The target is a thioredoxin domain-containing protein from Pseudomonas.

Target sequence: MNVMTLTDDNFDKDVWLSPSVDKGGALSVVLFTNGVKATGEQLKRSSEKASELLAELAADYNDKVGLSFFEVDYRSNPQTALRFDIQSAPTFLFLQIEEVVGSNTKEWLKAKIDEKIA

Starting nanobody, numbered sequentially along the chain: QVQLQESGGGLVQAGDSLRLSCAASGRTSSILTMGWFRQAPGKEREFVAGIYWSFGRTHYADFVKGRFTISRDNVKNTVYLQMNSLKPEDTAVYYCAAFVVSGSGLFLTVYRYWGQGTQVTVSS

Every structure and outcome here is a computed prediction of the interface, not a laboratory measurement.

The first variant, Y113W in CDR3, performs about as well in silico as the starting design. Tryptophan rests against the target's Val100 just as tyrosine does. The binder's neighboring Trp114 gains backbone hydrogen bonds to target Val100 and Gly102, but with no evident benefit, and the start remains the running best.

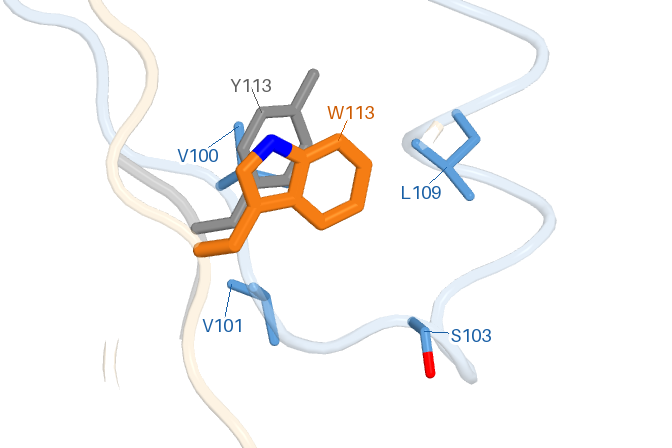
Y113W near target Val100, Val101 and Ser103, with the old side chain gray, the new one orange and the target's residues blue. Each close-up shows one of several predicted models, with close polar atoms joined by dashes; only those that persist from model to model count as bonds in the text.

R112N, also in CDR3, is predicted to destabilize the complex and is dropped. Arg112 forms salt bridges with the target's Asp22 and Glu99, packs against and hydrogen-bonds to Val21, and pairs its backbone with Glu98 and Val100. The asparagine variant has no reliable modelled placement, perhaps because a short, neutral side chain cannot engage those acidic residues.

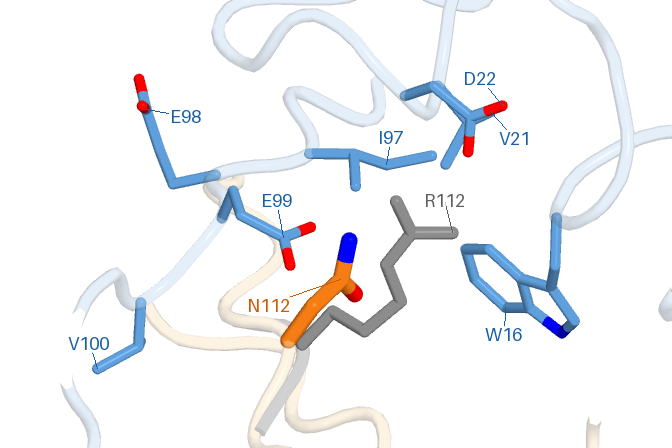
R112N laid onto the earlier design's pose, near target Val21, Asp22 and Glu99.

With F55L in CDR2, the modelled interaction holds steady. Phenylalanine lies against target Leu82, whereas leucine meets Gln79 on the same helix. Elsewhere, binder Thr33 gains contact with Leu17 and binder Arg112 stops packing against Val21. The aromatic ring appears dispensable, though Phe55 stays.

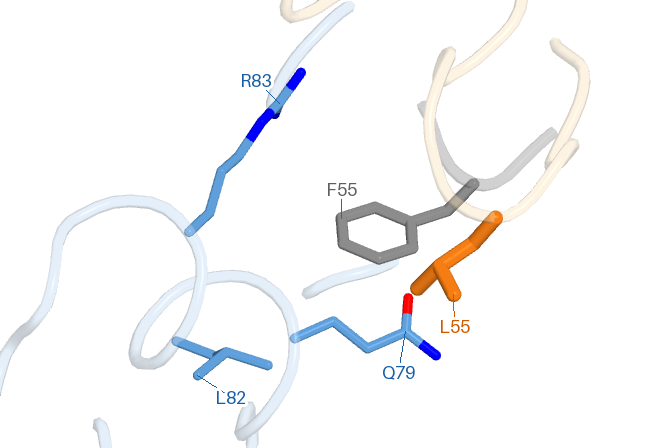
F55L beside target Gln79, Leu82 and Arg83.

L108Q in CDR3 is expected neither to help nor to hurt. Leu108 sits against the target's hydrophobic Phe84, Leu93 and Leu95, while its backbone bonds to Phe94 and Gln96. Glutamine keeps that pairing, still reaches Phe84 and Leu93, and adds a hydrogen bond to the Phe84 backbone, which may offset the cost of its polarity. Binder Val110 picks up Leu95, and binder Leu106 leaves Thr91. The edit is not kept.

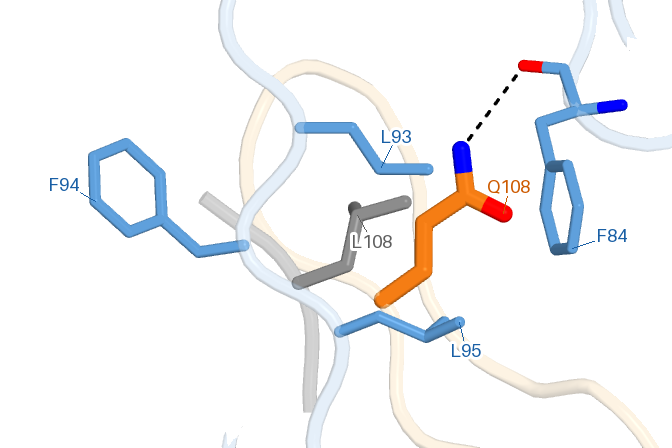
L108Q among target Phe84, Leu93, Phe94 and Leu95.

V110M, further along CDR3, leaves the predicted stability of the complex much as it is. Like valine, methionine touches target Trp16 and bonds through its backbone to Gln96 and Glu98. It also extends to Ile97, so a longer, flexible side chain seems to fit without adding much. Val110 remains.

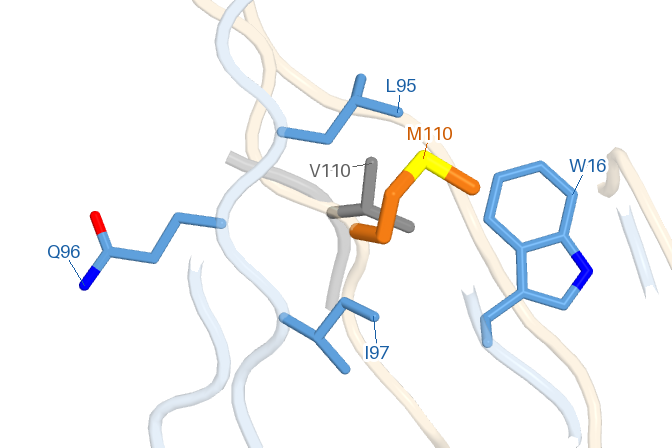
V110M beside target Trp16, Gln96 and Ile97.

In silico, the CDR3 edit Y111F is on a par with the running best. Either ring lies against the target's Glu98 and Val100, suggesting that the tyrosine hydroxyl contributes little. The edit is set aside.

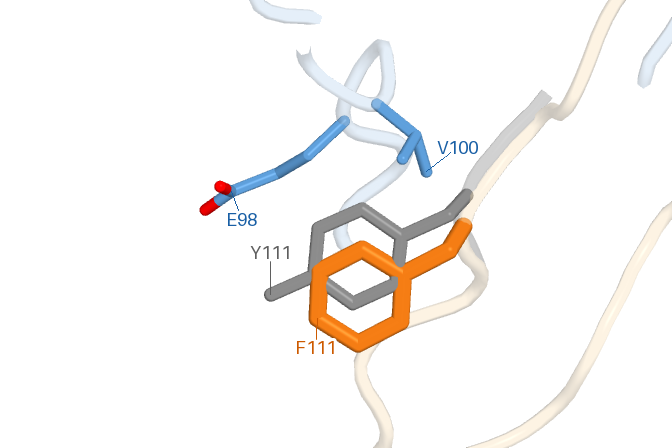
Y111F next to target Glu98 and Val100.

T109V in CDR3 makes no appreciable difference to the modelled interaction and is not adopted. Valine has nearly the shape of threonine, with a methyl in place of the hydroxyl, and makes the same contact with target Glu98.

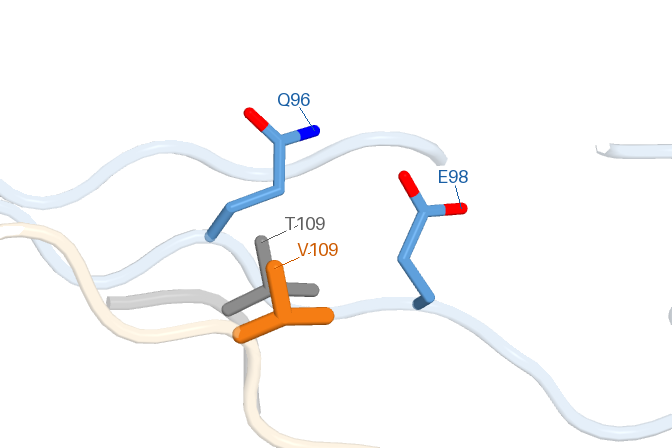
T109V near target Gln96 and Glu98.

For Y113V, the prediction is essentially unchanged, and Tyr113 stays. Tyrosine packs against target Val100, which the smaller valine only grazes. Since tryptophan also performs similarly, this side-chain contact probably carries little of the interface.

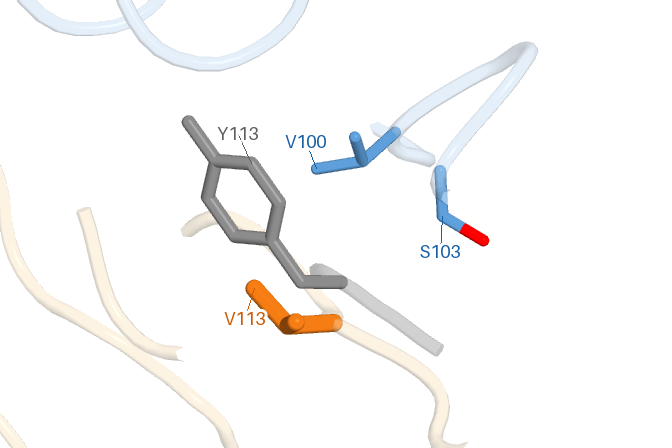
Y113V near target Val100 and Ser103.

The V110W variant underperforms the running best in silico and is discarded. Valine nestles against target Trp16 while its backbone pairs with Gln96 and Glu98, but with tryptophan the binder's position becomes uncertain. Given that methionine is tolerated, the likely difficulty is fitting a broad, rigid ring between the target's helix and strand.

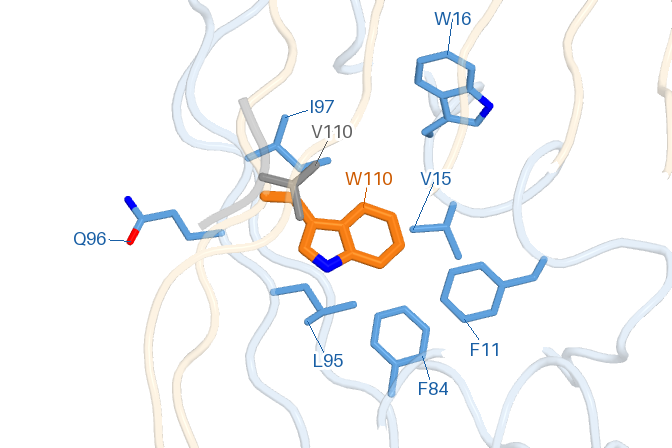
V110W with target Trp16, Phe84, Leu95 and Ile97.

The next variant combines S54R in CDR2 with L106N and Y111R in CDR3, and the modelled interaction gets stronger. Ser54 has no consistent contact, while arginine reaches the target's Leu82. Asn106 trades leucine's packing against Thr91 for a hydrogen bond to the Phe92 backbone and stays paired with Phe94. Arg111 keeps tyrosine's contact with Val100 and forms a salt bridge with Glu98, answering the negative charge on this strand. Any of these could contribute, but none is tested alone. All three are carried forward in the new running best.

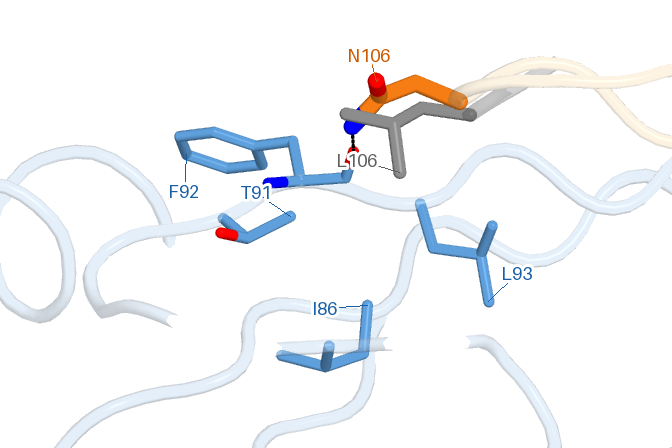
L106N beside target Ile86, Thr91, Phe92 and Leu93.

F99M in CDR3 performs comparably to this new running best in silico. The binder's Phe99 covers target Trp16 and Leu17, whereas methionine touches only Trp16. Hydrophobic contact with the tryptophan may be sufficient here, but Phe99 is retained.

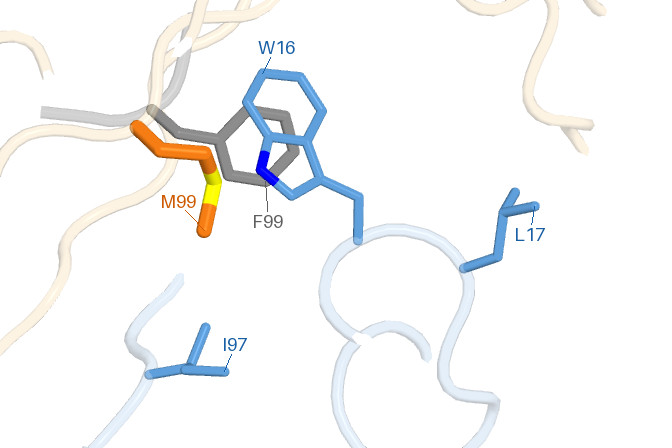
F99M near target Trp16, Leu17 and Ile97.

R112K is predicted to leave the complex about as stable, and arginine stays. Lysine gives up the contacts with target Val21 and Asp22 but preserves the salt bridge to Glu99 and the backbone bonds to Glu98 and Val100. Binder Thr33 also gains packing against Asp12. Set beside the asparagine result, this suggests that what counts is a positive charge long enough to reach Glu99.

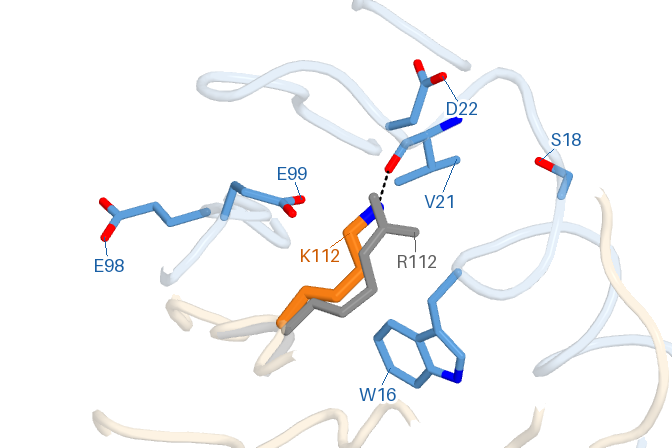
R112K with target Val21, Asp22, Glu98 and Glu99.

L108N is expected to hurt substantially and is rejected. Asparagine maintains the backbone bonds to target Phe94 and Gln96 and still touches Leu95, but loses leucine's contacts with Phe84 and Leu93. New packing of binder Thr33 against Asp12 and binder Arg57 against Asp9 does not compensate. Glutamine, tolerated in the earlier background, is also polar yet reaches both lost residues, so the likely problem is an amide too short to fill this hydrophobic site.

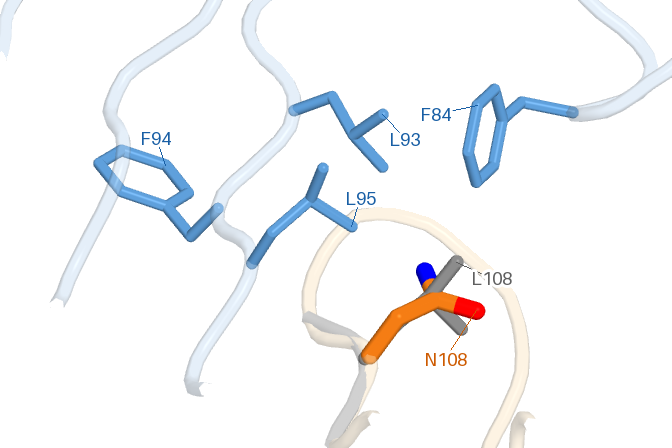
L108N among target Phe84, Leu93, Phe94 and Leu95.

Y52I in CDR2 is predicted to stabilize the complex and joins the running best. In the preceding design, tyrosine packs only against target Arg83, while isoleucine contacts both Arg83 and Asp12. The backbone of binder Leu32 also gains a hydrogen bond to Arg83. A more compact side chain may let the loops settle better against these helices.

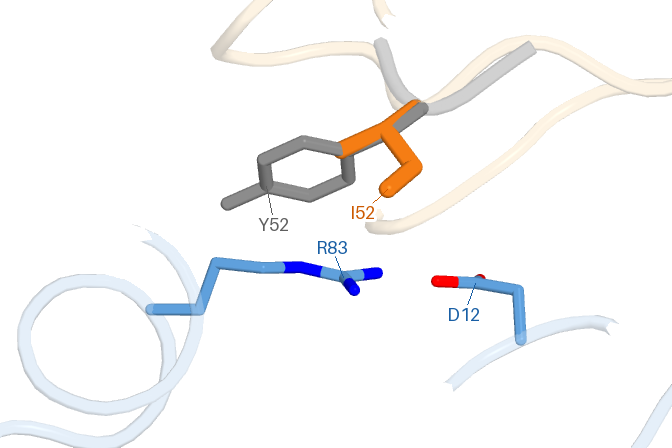
Y52I beside target Asp12 and Arg83.

The I52V variant outperforms the isoleucine design in silico and becomes the running best. Valine touches the same target residues, Asp12 and Arg83, so its own contacts do not explain the gain. Around it, binder Leu32 and Thr33 lose their hydrogen bonds to Arg83, Thr33 gains one to Trp16, and binder Phe47 and His59 pick up Lys13 and Asn10, respectively. The smaller side chain plausibly allows a shift toward the helix bearing Lys13 and Trp16.

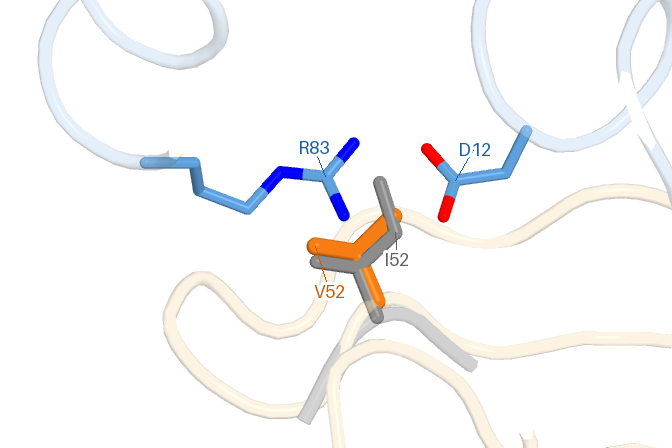
I52V beside target Asp12 and Arg83.

The best design overall carries Y52V, S54R, L106N and Y111R. It far outperforms the start in silico, and its interface is predicted with confidence.

Final sequence: QVQLQESGGGLVQAGDSLRLSCAASGRTSSILTMGWFRQAPGKEREFVAGIVWRFGRTHYADFVKGRFTISRDNVKNTVYLQMNSLKPEDTAVYYCAAFVVSGSGNFLTVRRYWGQGTQVTVSS

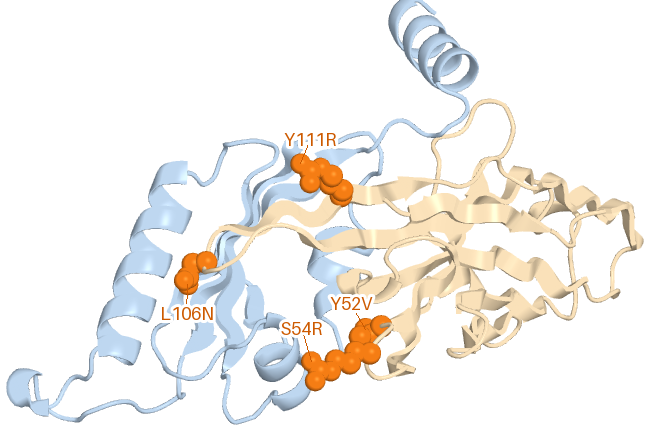
The whole final complex, with the target pale blue, the binder pale orange and the side chains that differ from the start as orange spheres.

Against this target, the predictions favor a CDR3 whose backbone pairs with the stretch from target Phe94 to Val100, through binder positions 106, 108, 110 and 112. Position 108 needs enough reach to meet target Phe84 and Leu93, as leucine and glutamine do. Position 110 suits valine or methionine against Trp16, and position 112 calls for arginine or lysine facing Glu99.

On the helical side, the predictions prefer a small, branched hydrophobic residue at binder position 52, beside target Asp12 and Arg83, with valine ahead of isoleucine and tyrosine. The binder's Arg54, Asn106 and Arg111 are favored as a set, while its positions 55, 99, 109 and 113 tolerate the substitutions tried. The choices expected to weaken binding, and so to avoid, are asparagine at 108 above all, asparagine at 112 and tryptophan at 110.